Client: I have a minibinder of 86 residues for a single-stranded DNA-binding protein from Actinomycetes. How does it sit?

Target: MSNPFNNGTIVGNAAREPKIFEHANGGATVKLNVYARNTFKNKSTGKVESEIVELTGYVADAKNLGVFGCIGAGDRVAVSYSLKTDNYTDKDGNKHYPLVARIDTVQLIDSKKESEARAARRENSADNAAANDSEEVPF

Starting design: GGGGSKSKYTLKQSADQLSASADYLKAMPDDEDGLQFRELMLKDYESDLNNGDFQNVSAADLAKRKAMIERIKRFIARTKAKIAAQ

Predicted structure:
């Protein structure tokens, strides 16, 4: 259940597999980077840019990552999150107040459903053919 | 970084997860959107190498990460060439 006073949703593609920070207690902090396209152009380049947004999750057992163990680069994810301030004092005594997007839920978009949508796009045609061409000679 | 960092993370990734990253890199379009994403990926993977604790990284894992970085650079160069040819 998301907090109605503090929640957000991001839908995008995982930029990479999640980073796993194991703790002494056996749990882990998970960093998930999501690639989301902006709806606006960068005025200095004239181009639509994308953002990599880092979200932070937690698993109680680092040997059982759940959905995080299934996420790889390019996978489409829907993440609900809450904004948190993760205050700390560094070794020099400086205080920091970083804003953290904490994962409430992650849904990996069904690979079977995504496969069916890809097949449907092939029947509707040209864009899928263009994507295949873009892959053609990797060397 | 030269001094045991404060935020360490595991760089152990399965061959399957690294292979999935390669497949995704290939699947991106060779246009300006794909270029932007590939450049953001490059920055993220280079940040791992520049800011990570290499004492906890096996030689095999480090080699796989360096190979992925070089693959991303190749795809960036190819994408730029295709955009310029338009």
């Amino acid at each position: 259940m998301s907090n109605p006073f503090n929640n957000g949703t991001i839908v995008g593609n995982a930029a990479r597999e999640p980073k796993i920070f194991e703790h002494a207690n056996g749990g882990a902090t998970v960093k998930l980077n999501v690639y989301a396209r902006n709806t606006f152009k960068n005025k200095s380049t004239g181009k639509v840019e994308s953002e990599i947004v880092e979200l932070t999750g937690y698993v109680a057992d680092a040997k059982n990552l759940g959905v995080f163990g299934c996420i790889g680069a390019g996978d489409r994810v829907a993440v609900s999150y809450s904004l948190k301030t993760d205050n700390y004092t560094d070794k020099d005594g400086n205080k920091h107040y970083p804003l953290v997007a904490r994962i409430d839920t992650v849904q990996l978009i069904d690979s079977k459903k995504e496969s069916e949508a890809r097949a449907a796009r092939r029947e509707n045609s040209a864009d899928n053919a263009a994507a295949n061409d873009s892959e053609e000679v990797p060397f | 970084g030269g001094g045991g960092s404060k935020s360490k993370y595991t760089l152990k990734q399965s061959a399957d997860q690294l292979s999935a990253s390669a497949d995704y890199l290939k699947a991106m379009p060779d246009d300006e959107d794909g270029l932007q994403f590939r450049e953001l990926m490059l920055k993220d993977y280079e940040s791992d190498l520049n800011n990570g604790d290499f004492q906890n990284v096996s030689a095999a894992d480090l080699a796989k990460r360096k190979a992925m970085i070089e693959r991303i650079k190749r795809f960036i160069a190819r994408t730029k060439a295709k955009i310029a040819a338009q």

Consultant: It has no reliably predicted position on the target. All the structures and binding effects we discuss come from computation, not experiment. Each trial is compared with the parent sequence, the best design so far.

Client: What does Y24F+M41L+D48W do?

Consultant: It ranks lower. These substitutions make the binder's first two helices more hydrophobic, but its placement stays uncertain, so contacts cannot explain the drop.

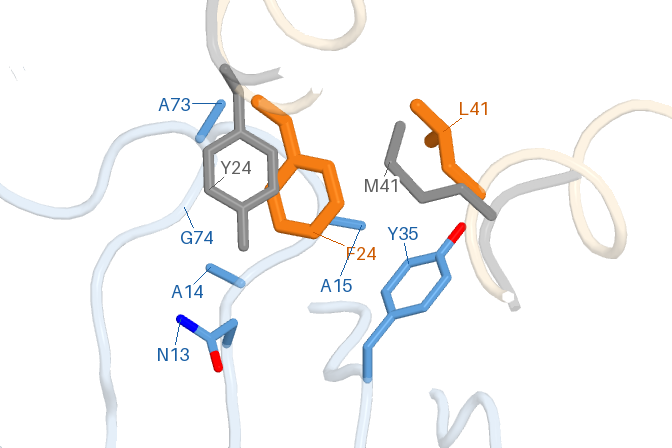
Y24F and M41L near target Ala15, Tyr35 and Ala73, with old side chains gray, new ones orange and target residues blue. These views use one predicted model apiece and draw its polar contacts as dashes; the text goes by what most predictions agree on, which may be fewer bonds.

Client: And L18F+A27L?

Consultant: The ranking is about the same. Larger nonpolar groups on the first helix still yield no dependable binding mode.

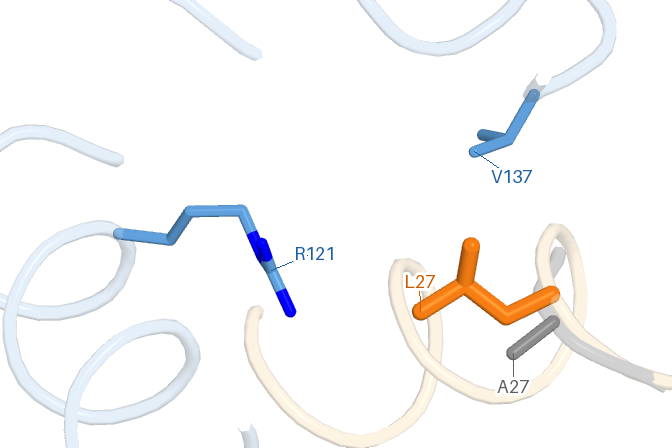
A27L with target Arg121 and Val137.

Client: What about Y9N+Q36F?

Consultant: The predicted effect is neutral. One aromatic ring leaves a loop, another joins the second helix, and the interface remains undefined.

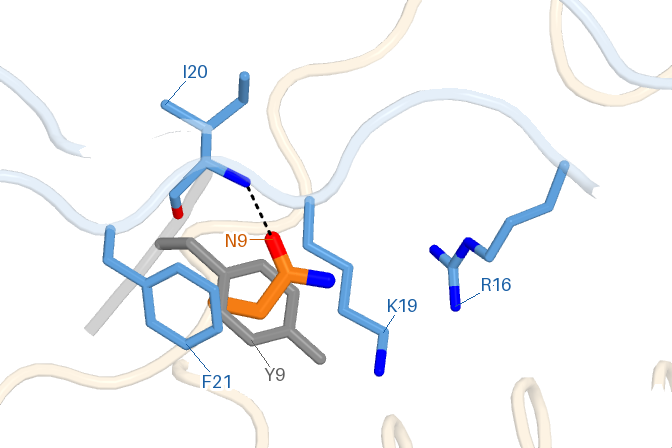
Y9N with target Arg16, Lys19, Ile20 and Phe21.

Client: How does D33V+Q36E fare?

Consultant: It is expected to hurt. A negative charge moves along the second helix, but without a reliable placement the cause is unclear.

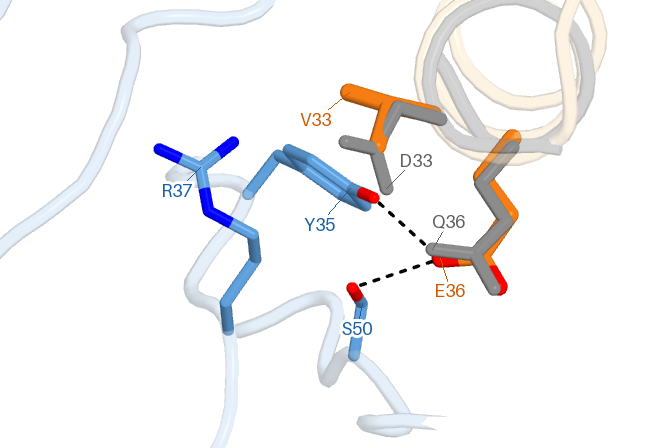
D33V and Q36E with target Tyr35, Arg37 and Ser50.

Client: And E32I+D48G?

Consultant: That is predicted to bind worse. Two acidic groups go, and glycine can destabilize a helix, though there are no trustworthy contacts to consult.

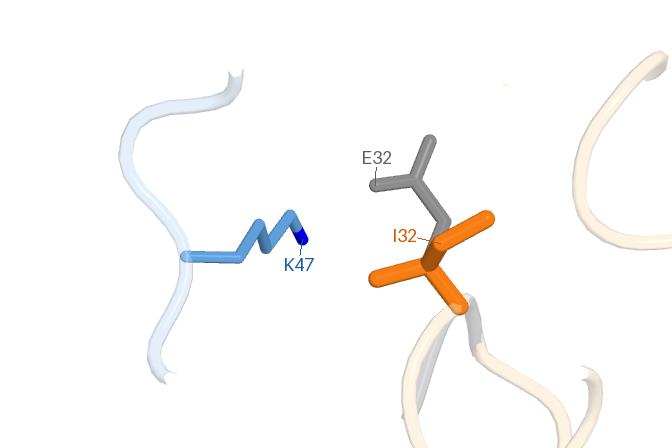
E32I with target Lys47.

Client: What comes of Q36W+D44W?

Consultant: It ranks about level. Binder Trp36 rests on target Tyr35 and Ile52, and binder Trp44 on target Ala15, Arg16, Asn33 and Ile52. Contacts emerge without a gain, so the starting design remains the parent sequence.

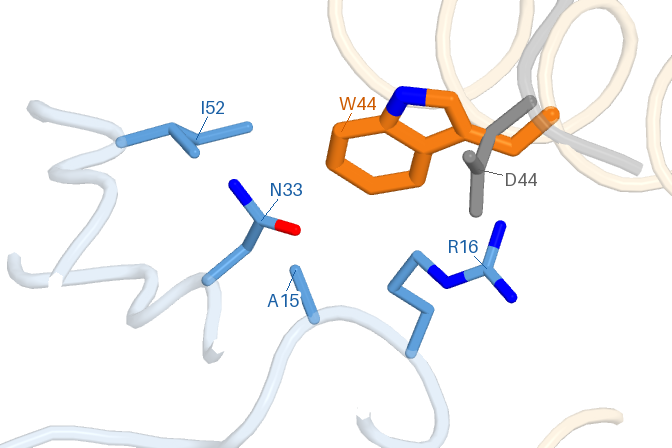
D44W with target Ala15, Arg16, Asn33 and Ile52.

Client: And S5L+F75M?

Consultant: This is predicted to boost binding greatly, and it becomes the parent sequence. The binder now has a defined position, with its Leu5 against target Phe21, while its Met75 makes no lasting contact. Leucine can cover an aromatic ring as serine cannot, a plausible contribution, but neither substitution is tested alone.

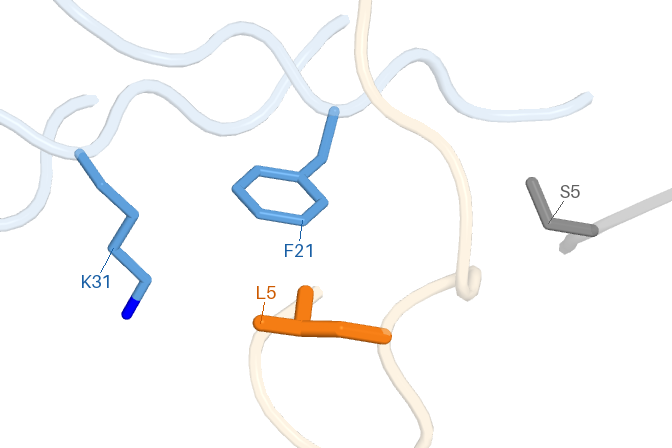
S5L with target Phe21 and Lys31.

Client: What happens with L11F+A20V+Y24R?

Consultant: The predicted effect is negative. Binder Tyr24 lies on target Ala73 and Gly74; arginine keeps Ala73 and forms a salt bridge with target Asp75. Binder position 11 loses its faint touch on target Arg16, and Val20 only grazes target Gly72. The binder shifts, and its Leu5 leaves target Phe21, so lost packing may outweigh the new charge pair.

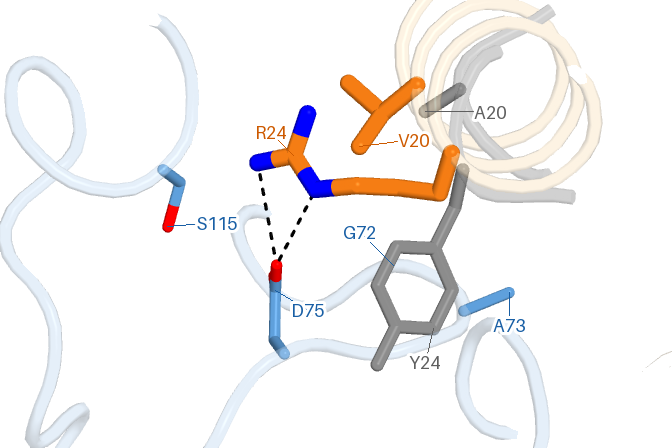
Y24R and A20V with target Gly72, Ala73 and Asp75.

Client: And G3S+D31Q+F37K?

Consultant: It ranks lower. Binder Phe37 spans target Ala15, Tyr35 and Ile52, whereas lysine keeps only Tyr35. Binder positions 3 and 31 have marginal contacts at most. As the binder moves, its Met28 and Leu40 also lose their packing. I infer that a charged chain suits this hydrophobic patch poorly.

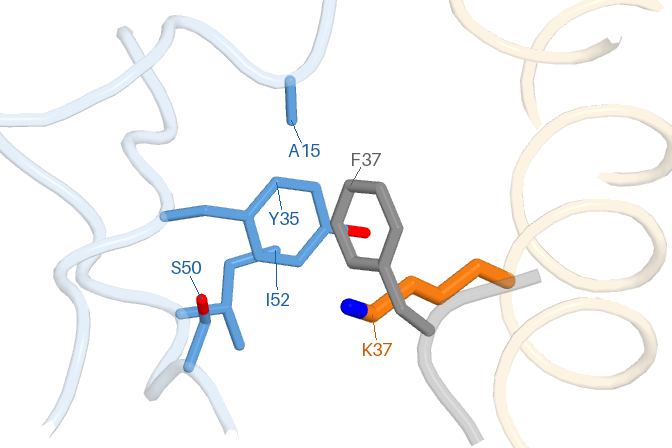
F37K with target Ala15, Tyr35, Ser50 and Ile52.

Client: How about G1W+Q13N+D48G?

Consultant: That is predicted to bind far worse. Binder Trp1 reaches target Thr29, and Asn13 trades glutamine's hydrogen bond to target Glu17 for one to the Pro18 backbone. Glycine removes binder Asp48's salt bridge with target Arg16, and the repositioned binder loses its Leu5 contact with target Phe21. Either loss could matter.

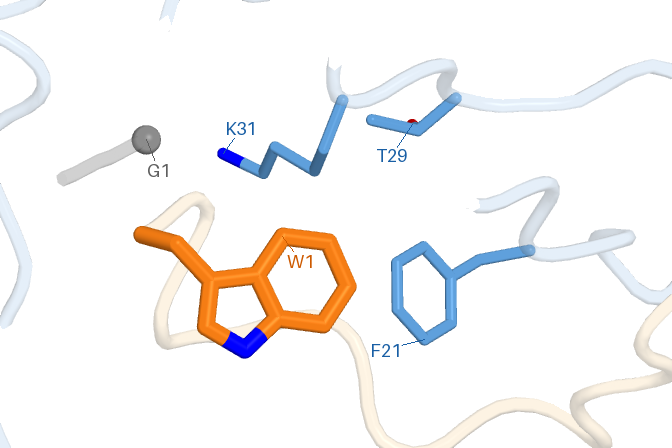
G1W with target Phe21, Thr29 and Lys31.

Client: What does T10K+E32D do?

Consultant: It is expected to help, and both substitutions carry forward. Binder position 10 keeps its backbone hydrogen bond with target Ile20. Threonine's hydrogen bond to target Glu22 gives way to lysine packing there, perhaps aided by their opposite charges. Binder Asp32 just brushes target Lys47, which glutamate does not steadily reach. The credit cannot be divided.

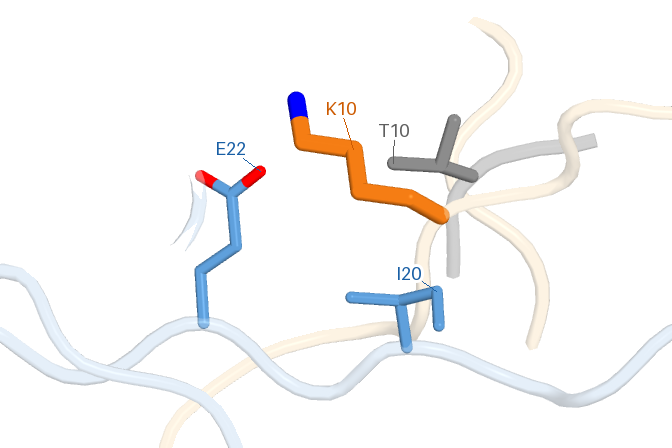
T10K with target Ile20 and Glu22.

Client: And K12R+S19D+M28Q?

Consultant: The ranking hardly changes, so the parent sequence stays. In a shifted complex, binder Arg12 keeps lysine's packing on target Leu65 and adds Ile20, but loses a backbone hydrogen bond with target Glu17. Binder position 19 gives up a slight touch on target Arg122, and position 28 loosens from target Tyr35. Gains and losses may cancel.

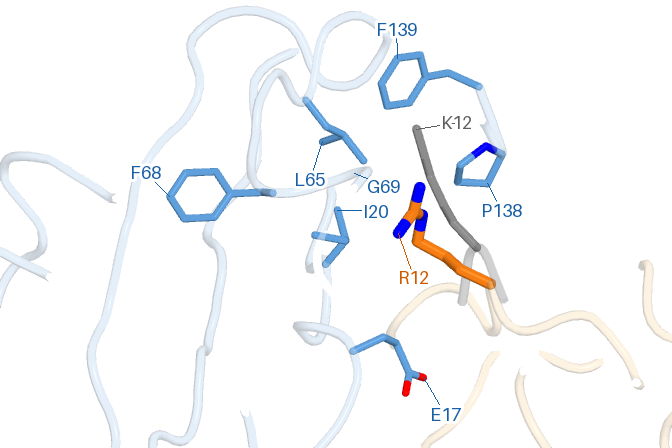
K12R with target Glu17, Ile20 and Leu65.

Client: What about Q13W+D48P?

Consultant: It is predicted to diminish binding sharply. In the parent sequence, binder Gln13 contacts target Glu17 and binder Asp48 pairs with target Arg16; the variant cannot be reliably placed at all. Proline removes that charge and may also disrupt the second helix.

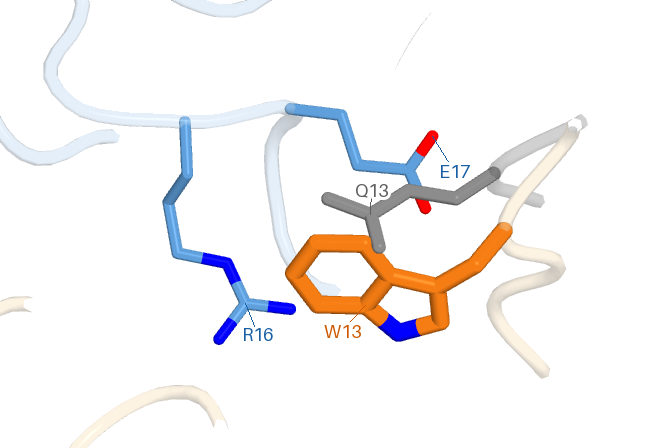
Q13W with target Arg16 and Glu17.

Client: And D16H+Y45T?

Consultant: That ranks far lower. Binder position 16 has no stable contact either way. Binder Tyr45 lies against target Arg16, but threonine loses that contact and the binder shifts. A broad ring probably supports arginine better than a short, branched chain does.

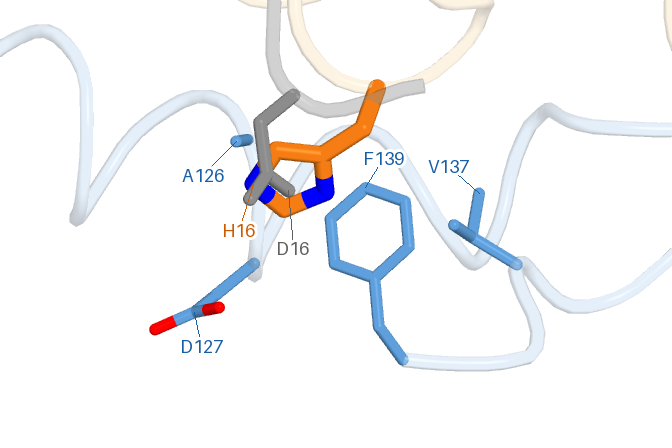
D16H with target Ala126, Asp127, Val137 and Phe139.

Client: How does F37V+M41R fare?

Consultant: The predicted effect is strongly negative, and the placement becomes uncertain. Valine offers less surface than binder Phe37 for target Ala15, Tyr35 and Ile52. Binder Met41 sits on target Ala15 and Arg16, where another arginine could bring repulsion.

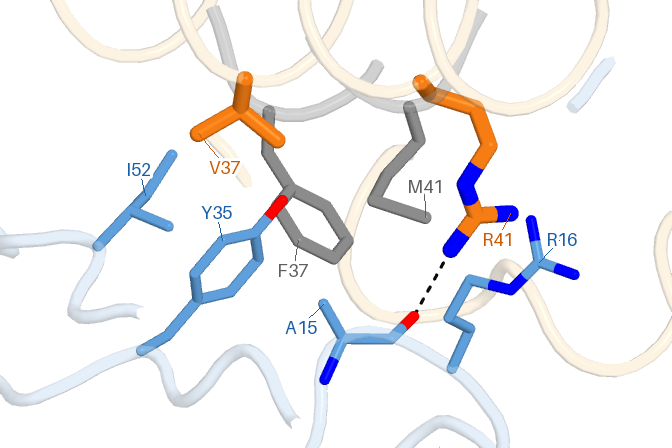
F37V and M41R with target Ala15, Arg16, Tyr35 and Ile52.

Client: And Y9F+M28L?

Consultant: It is expected to hurt a great deal. Binder Phe9 retains tyrosine's contacts with target Lys19 and Phe21, while Leu28 loses methionine's contact with target Tyr35. The binder moves and gains polar contacts elsewhere. Since the variant with glutamine at 28 holds level despite loosening from Tyr35, these contacts do not fully explain the drop.

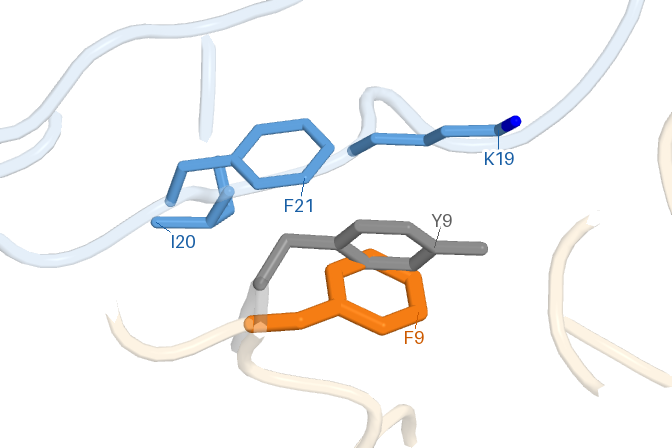
Y9F with target Lys19, Ile20 and Phe21.

Client: What comes of G4Y+K12R+M68L?

Consultant: It is predicted to bind better and becomes the parent sequence. Binder Tyr4 packs against target Tyr88, where glycine offers no side chain. Binder Arg12 exchanges lysine's contacts with target Glu17 and Leu65 for hydrogen bonds to the backbone of target Gly69 and Ile71. Binder position 68 stays off the interface, while its Gln17 and Tyr24 gain packing on target Glu17 and Asn13, respectively. K12R also appears in a neutral trial, so it may depend on its companions.

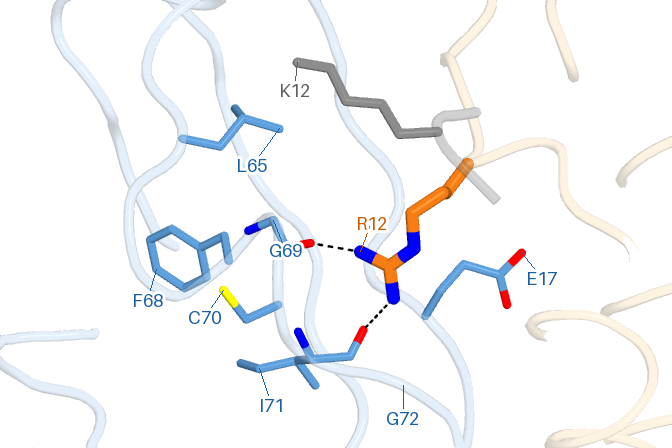
K12R with target Glu17, Leu65, Gly69 and Ile71.

Client: And S14N+Y45W?

Consultant: It ranks much lower. Binder position 14 stays out of contact, and Trp45 meets target Arg16 as tyrosine does. Yet the binder shifts, losing its Lys10 contact with target Glu22 and its Leu11 and Arg65 contacts with target Glu17. The larger ring may fit less well.

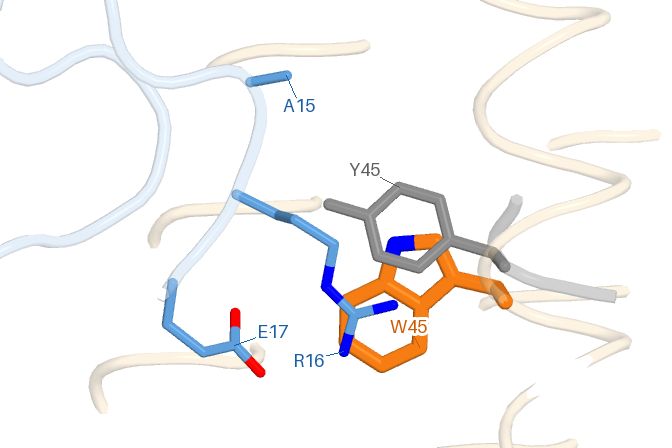
Y45W with target Ala15, Arg16 and Glu17.

Client: What about Q36N+D44M?

Consultant: That is predicted to diminish binding greatly. Binder position 36 makes no lasting contact in either form. Binder Asp44 forms salt bridges with target Arg16 and Lys19, whereas methionine only packs on Arg16 and Ile52. The binder moves, and its Arg12 releases target Gly69. Charge pairing seems valuable in this arrangement, although tryptophan at 44 is tolerated in the poorly placed starting design.

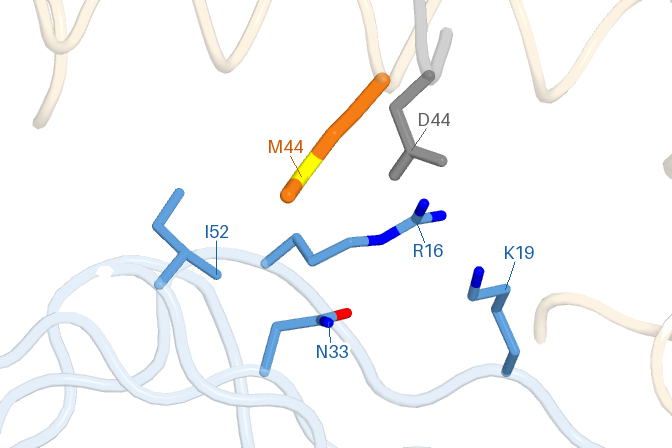
D44M with target Arg16, Lys19, Asn33 and Ile52.

Client: Which design is best overall?

Consultant: The one carrying G4Y+S5L+T10K+K12R+E32D+M68L+F75M. It ranks far higher than the start and has a confidently predicted interface.

Final design: GGGYLKSKYKLRQSADQLSASADYLKAMPDDDDGLQFRELMLKDYESDLNNGDFQNVSAADLAKRKALIERIKRMIARTKAKIAAQ

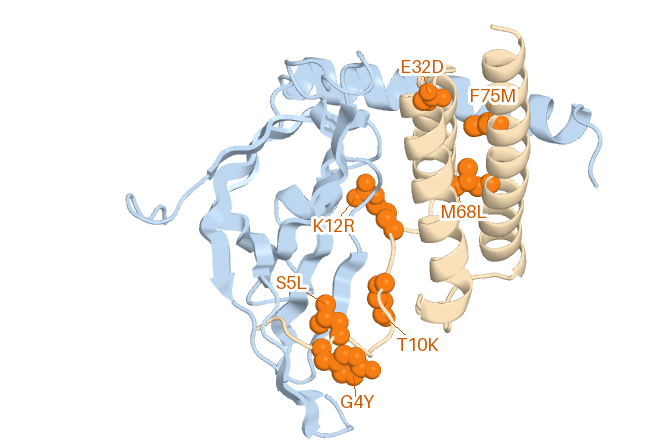
The whole final complex, with the target pale blue, the binder pale orange and side chains that differ from the start as orange spheres.

Client: So what does this target want?

Consultant: With the caveat that every trial combines substitutions, the predictions favor nonpolar and aromatic groups along the binder's opening loop: Tyr4 on target Tyr88, and Leu5 and Tyr9 on target Phe21. In that loop, Lys10 pairs its backbone with target Ile20 and lies against Glu22, while Arg12 donates hydrogen bonds to the target backbone.

They also favor broad or long, uncharged side chains in the middle: binder Tyr24 over target Ala73 and Gly74, and binder Met28, Phe37, Leu40 and Met41 across the target's Ala15, Tyr35 and Ile52 patch. Around target Arg16, they favor tyrosine at binder position 45 and aspartates at 44 and 48, with binder Arg65 pairing with target Glu17 nearby.

The predictions argue against shrinking or charging binder Phe37, placing a positive charge at 41, resizing Tyr45, or removing the acids at 44 and 48, particularly for helix-breaking glycine or proline.